Q: The target is an Imm1 family immunity protein from Allokutzneria.

Target sequence: MIVVTALMLNKPYFADSLDEAEALIDDVLSGNYWQNMTKLYMADRRAVDGFYPEHQFGLGTDRYGRFAAAHYVTDSGDGMVRQSLNPAPPADAPRIICDAESEIFFPASAVISHAAAKEAAMEYCRTGALPTNLIWQPCYWC

Starting minibinder: MEPAFVVRVNDHTVAVPVEEIVDSQDEGDRFGIRGIFDFFREYLRRYTDLTDEEKEEILEKLMRLFLRARFYLRLYRRRR

A model of the two together, with the target as the first chain:
Amino acid sequence: MIVVTALMLNKPYFADSLDEAEALIDDVLSGNYWQNMTKLYMADRRAVDGFYPEHQFGLGTDRYGRFAAAHYVTDSGDGMVRQSLNPAPPADAPRIICDAESEIFFPASAVISHAAAKEAAMEYCRTGALPTNLIWQPCYWC
Amino acid sequence: MEPAFVVRVNDHTVAVPVEEIVDSQDEGDRFGIRGIFDFFREYLRRYTDLTDEEKEEILEKLMRLFLRARFYLRLYRRRR
């Protein structure tokens, strides 16, 4: 059984199906939660009370819900924290918050379409793995 | 047993009690990346048997764990 925990402005929301996860992701992508990056955890149980899977997908949007950026952390592999890479970012790329507590923003080169971000977030919800539809670059702020 | 961030490199195990992490950060529910990084770096000075390379790898593992577990730290602070 797949359970997705979404921290949307640091408040937990839960999805017990991919259809429910899609609804949460669509709500995030509308821009209602732009003030901090949303964190997603896919597991076999809710990510509460000290339980956390070894991976996390981050989903940021601008204030108007026009663009997105993605972030991925895992304990496995080369230890690199990753953010999305757009080889041709929009000329008017908005500032998207990566970490509000530290006042860190995604670089313009990380700004991607909502469609690409949604596809990546849904793949993470199915697999827990690094989404394959995106190009990725290192995230050096940690 | 008290909760702790536990990481391993080679034969070394480093455990950082959650209480010490939370106590190092005085401001509400804010766990900023630089403040946590500085705390972990200072905490590792007590492990005199680690090489610089091992300290760097441990620090990276601690930071990755922090990125995933930040919400737990906030919850822990509220409940204690």

The structures here are modeled, so every effect on binding is a prediction rather than a measurement.

Assess whether M63N/R74E damages binding to the target.

A: It does; predicted binding suffers. In helix 3, binder Arg74 hydrogen-bonds to target Asn10 and forms a salt bridge with Glu101. Glu74 loses both and puts negative charge beside Glu101, a likely source of repulsion. Binder position 63 only grazes target Cys142 either way. The starting sequence remains the working design.

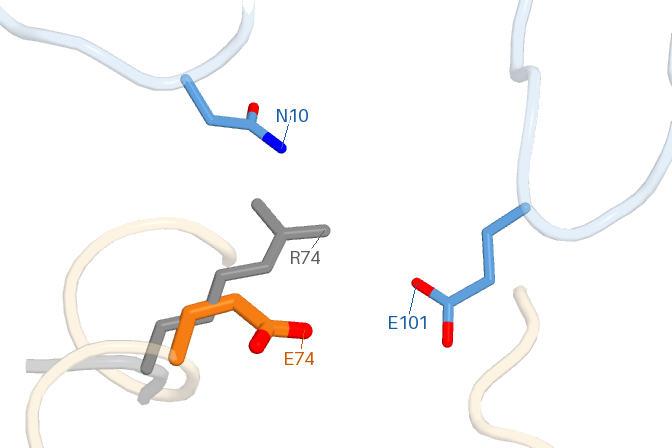
R74E near target Asn10 and Glu101, with the old side chain gray, the new one orange and target residues blue. These views use one predicted model apiece and draw its polar contacts as dashes; the text goes by what most predictions agree on, which may be fewer bonds.

Q: Does R68M/R70M strengthen binding?

A: No, predicted binding gets much weaker, and the variant cannot be placed reliably. Binder Arg68 pairs with target Asp75 and rests against Glu54, His55 and Val73, while Arg70 pairs with target Asp99 and Glu101. Neutral methionines cannot form these salt bridges, though either mutation could be responsible.

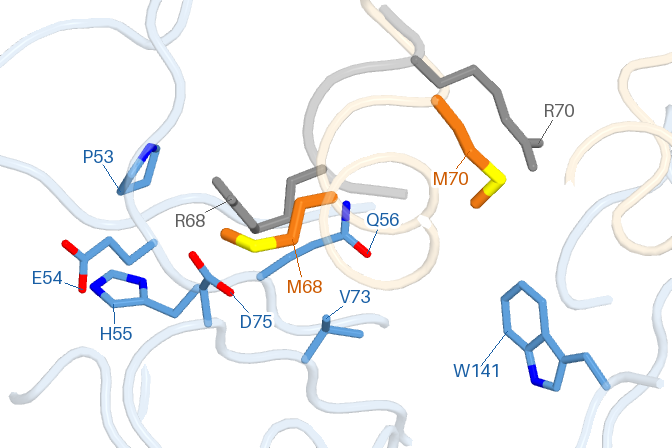
R68M/R70M with target Glu54, His55, Val73 and Asp75.

Q: Is M63I/A69F deleterious to binding?

A: Yes, it is predicted to be highly deleterious, with no dependable binding arrangement. Binder Met63 is marginal to the interface, but Ala69 sits against target Tyr52, where a phenyl ring may be too bulky.

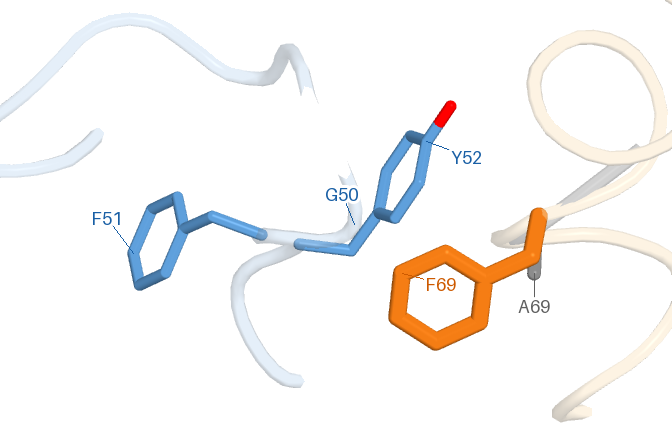
A69F laid onto the earlier design's pose, near target Gly50, Phe51 and Tyr52.

Q: Assess whether F71Y/Y72F damages binding.

A: It doesn't; predicted binding improves greatly, and this becomes the working design. The mutations move a hydroxyl between neighboring rings on helix 3. Binder Tyr71 keeps phenylalanine's contacts with target Leu7 and Pro12 and also reaches Val48. Binder Phe72 stays against target Gly50 and Tyr52, adding a backbone hydrogen bond to Tyr52. Elsewhere, binder Glu60 now meets target Trp141. The rings may seat better, but their contributions cannot be separated.

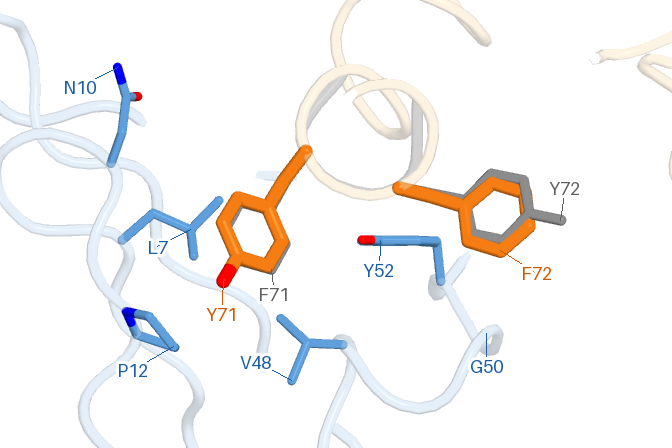
F71Y/Y72F with target Leu7, Pro12, Val48, Gly50 and Tyr52.

Q: Does R30L/R70S strengthen binding?

A: No, modeled binding gets far weaker, and the binder's position becomes uncertain. Binder Arg30, in a loop, hydrogen-bonds to the backbone of target Glu101. Serine at 70 removes a like-charge encounter with target Lys39, but also the salt bridges to Asp99 and Glu101. Taking positive charge away from this acidic patch probably explains the loss.

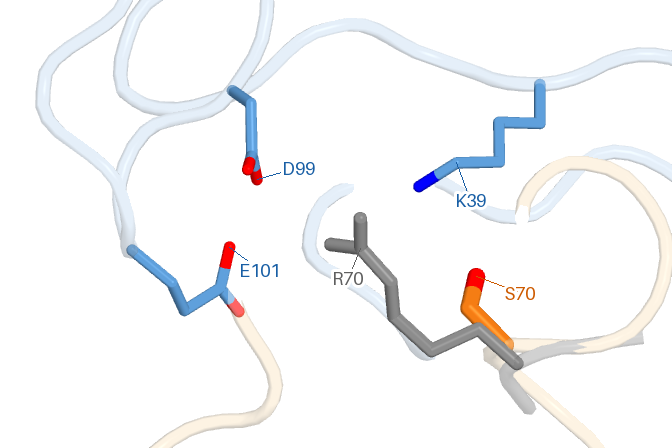
R70S with target Lys39, Asp99 and Glu101.

Q: Is G32K/R68N deleterious?

A: Yes, severely so in the prediction, which finds no convincing placement. Binder Gly32 only brushes target Glu101 and Ser102, though lysine could restrict its loop. Short, polar Asn68 may cover target His55 and Val73 less well than arginine's long hydrocarbon stem.

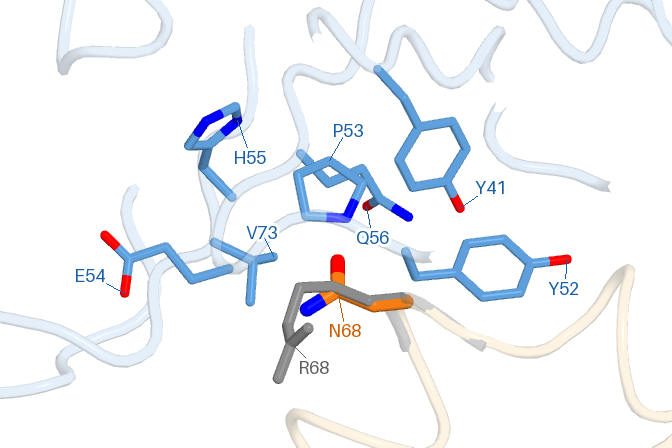
R68N laid onto the earlier design's pose, near target Glu54, His55 and Val73.

Q: Assess whether R30K/R68L damages binding.

A: It doesn't; computed binding improves, making this the working design. Binder Lys30 still leans on target Glu101, without arginine's hydrogen bond. Binder Leu68 gives up the salt bridge to target Asp75 and the hydrogen bond to Pro53. It keeps the backbone bond to Tyr41 and contact with Glu54, His55 and Val73, and adds Tyr52 and Gln56. Nearby, binder Arg64 shifts toward target Asp78 and Met80. Nonpolar fit seems to matter more than charge at 68, although Lys30 may share the credit.

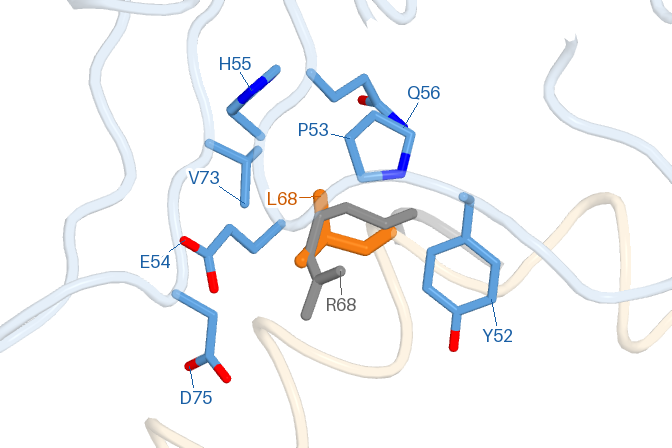
R68L with target Tyr52, Glu54, His55, Gln56, Val73 and Asp75.

Q: Does A69L/F72I strengthen binding?

A: No, expected binding falls sharply, and no trustworthy complex emerges. Binder Phe72 now nestles among target Tyr41, Ala47 and Tyr52, where isoleucine cannot supply a flat aromatic face. Leucine also adds bulk where binder Ala69 meets target Tyr52. Either could spoil the fit.

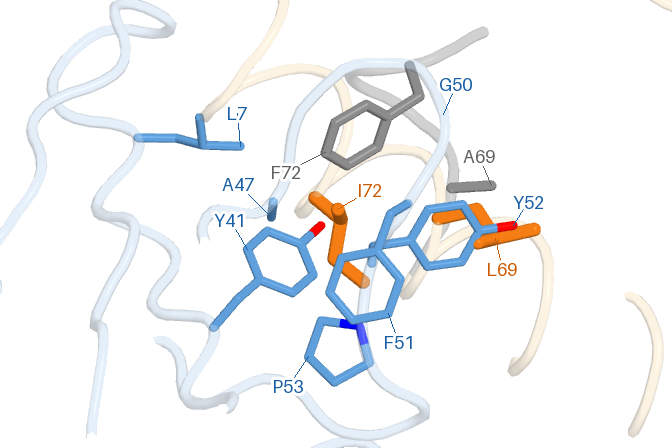
A69L/F72I laid onto the earlier design's pose, near target Tyr41, Ala47 and Tyr52.

Q: Is L65Y/Y71I deleterious?

A: Yes, predicted binding is much poorer, and the docking is unreliable. Binder Leu65 hardly reaches target Asp75, whereas Tyr71 rests on target Leu7. Losing that ring may matter, as may fitting a larger residue at 65.

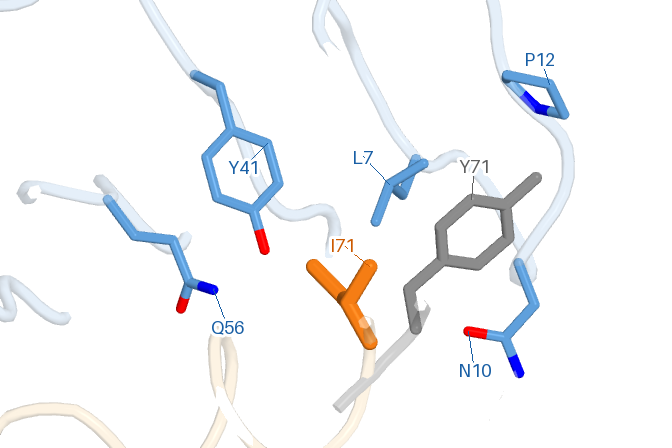
Y71I laid onto the earlier design's pose, near target Leu7, Pro12 and Tyr41.

Q: Assess whether F31W/A69Y damages binding.

A: It does; modeled binding suffers. Binder loop position 31 only skims target Glu101 with either ring. Binder Tyr69 keeps alanine's contact with target Tyr52, reaches Pro53 and hydrogen-bonds to the backbone of both, but binder Leu68 loses touch with Tyr52. The new ring may crowd its neighbor, though the contacts don't fully explain the decline.

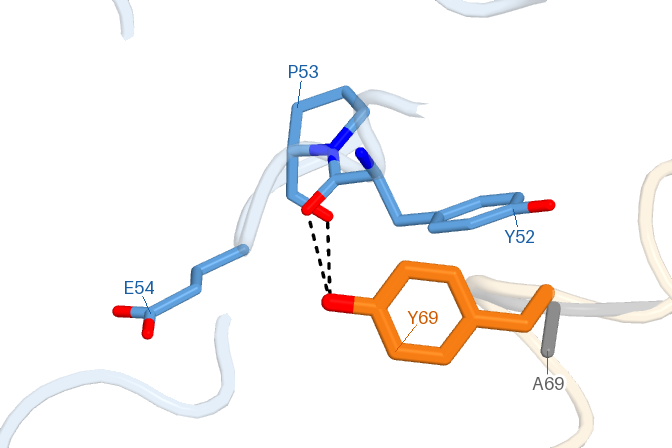
A69Y with target Tyr52, Pro53 and Glu54.

Q: Does I33F/L68M strengthen binding?

A: No, computed binding gets much weaker. In helix 2, binder Phe33 keeps isoleucine's contacts with target Asp99, Ser102 and Trp141 and extends to Ile104. Binder Met68, however, loses target Gln56 and Val73, and binder Arg64 slips away from target Asp78 and Met80. Flexible methionine may fill the site less well than branched leucine, but Phe33 could also be at fault.

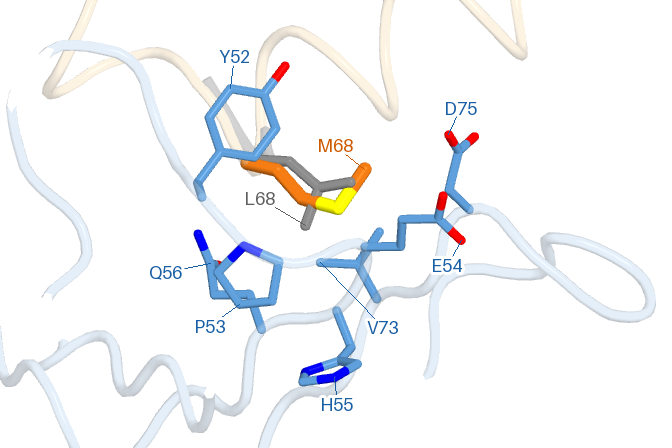
L68M with target Tyr52, His55, Gln56 and Val73.

Q: Is L67G/Y71R deleterious?

A: Yes, the predicted loss is large, and the binder has no well-defined position. Binder Leu67 covers target Val73, Val81 and Cys142; glycine removes that side chain and tends to loosen helices. Arginine at 71 replaces the ring beside nonpolar target Leu7 with a charged chain. Both plausibly hurt.

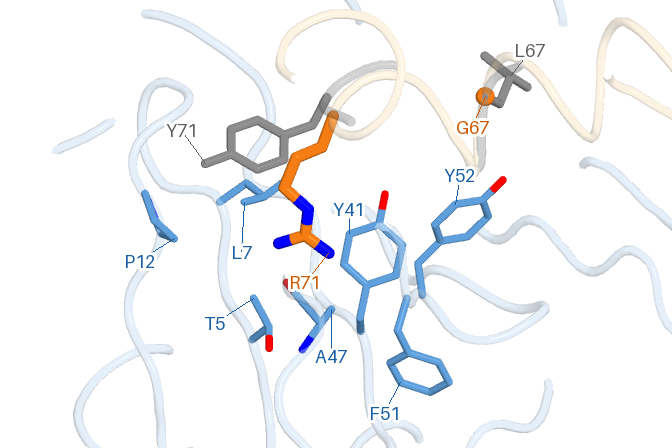
L67G/Y71R laid onto the earlier design's pose, with target Leu7, Pro12 and Tyr41.

Q: Assess whether R70K/Y71P damages binding.

A: It does; expected binding suffers. Binder Lys70 preserves the salt bridges to target Asp99 and Glu101. Binder Pro71 still touches target Leu7 and adds Lys39 and Tyr41, while binder Arg64 loses its hydrogen bond to target Asp78. Proline may strain the helix, but lysine's own effect is unresolved.

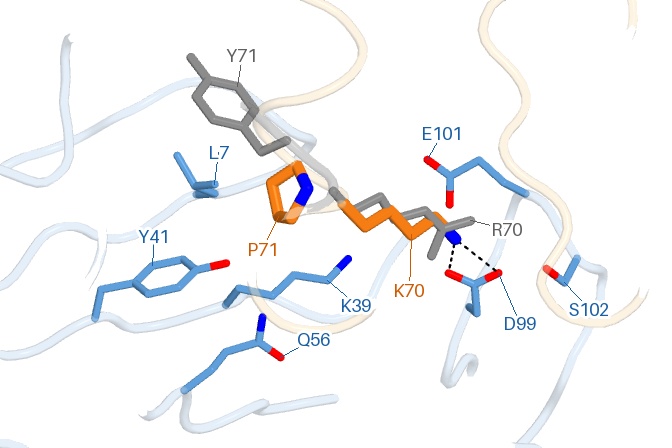
R70K/Y71P with target Leu7, Lys39, Tyr41, Asp99 and Glu101.

Q: Does R34Q/R64E strengthen binding?

A: No, predicted binding drops steeply, leaving no credible arrangement. Binder Arg34 has only glancing contact with target Ser102. Binder Arg64 pairs with target Asp75, hydrogen-bonds to the Asp78 backbone and lies along Gly79, Met80 and Val81. Glutamate would likely be repelled by those aspartates.

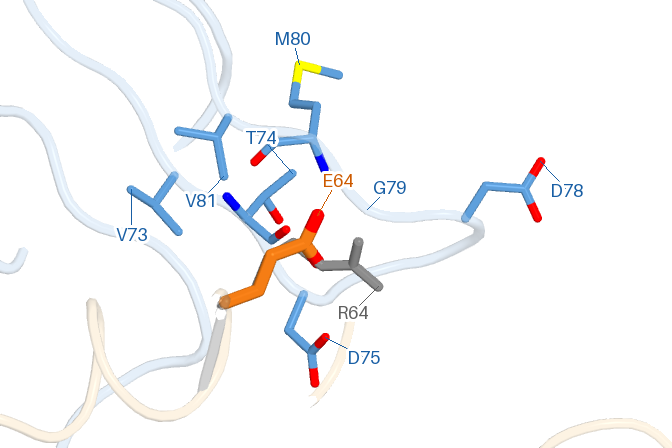
R64E laid onto the earlier design's pose, near target Asp75, Asp78, Met80 and Val81.

Q: Is F31A/R70M deleterious?

A: Yes, strongly so in the model. Neither new residue keeps a consistent hold on the target. Binder Phe31 has little contact to lose, so the missing salt bridges from position 70 to target Asp99 and Glu101 are the likelier cause. Binder Arg64 also loses its bond to target Asp78.

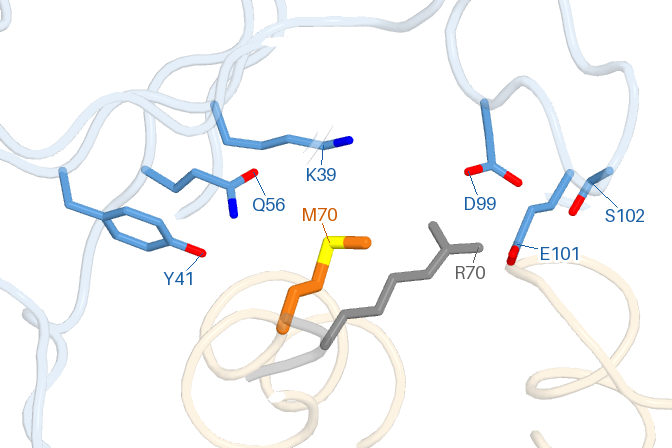
R70M with target Lys39, Asp99 and Glu101.

Q: Assess whether I33D/L67D damages binding.

A: It does; predicted binding suffers badly, and the complex is poorly defined. Binder Ile33 lies against target Asp99 and Trp141, and Leu67 against target Val73, Val81 and Cys142. Aspartates would put charge on largely nonpolar surfaces, one beside another acid, which is probably costly.

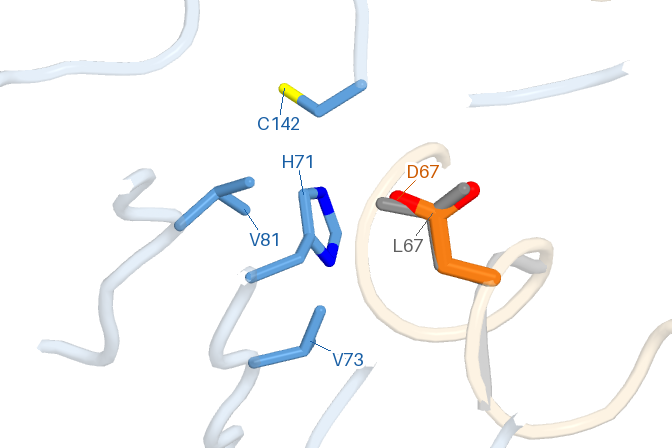
L67D laid onto the earlier design's pose, near target His71, Val73, Val81 and Cys142.

Q: Which design is best overall?

A: The working design carrying R30K/R68L/F71Y/Y72F. It is predicted to bind far better than the start, with a confidently modeled interface.

Final sequence: MEPAFVVRVNDHTVAVPVEEIVDSQDEGDKFGIRGIFDFFREYLRRYTDLTDEEKEEILEKLMRLFLLARYFLRLYRRRR

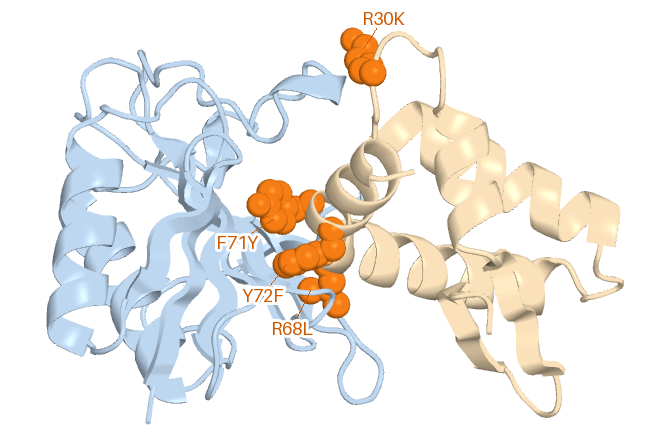
The final complex, with the target pale blue, the binder pale orange and side chains that differ from the start as orange spheres.

Q: What does this target want from a binder?

A: Mutations come in pairs here, so preferences at single positions are inferences. The predictions favor a nonpolar center on binder helix 3: Leu67 against target Val73, Val81 and Cys142, Leu68 against Tyr52, His55, Gln56 and Val73, and a small Ala69 beside Tyr52. They favor aromatic rings next, with binder Tyr71 on target Leu7 and Phe72 among Tyr41, Ala47 and Tyr52. From helix 2, binder Ile33 covers target Trp141.

Around that center they favor positive charge: binder Arg64 at target Asp75, Arg70 at Asp99 and Glu101, and Arg74 and Lys30 near Glu101. They disfavor acids at binder positions 33, 64, 67 and 74, a neutral residue at 70, methionine or asparagine at 68, glycine at 67, bulk at 69, and giving up the rings at 71 and 72.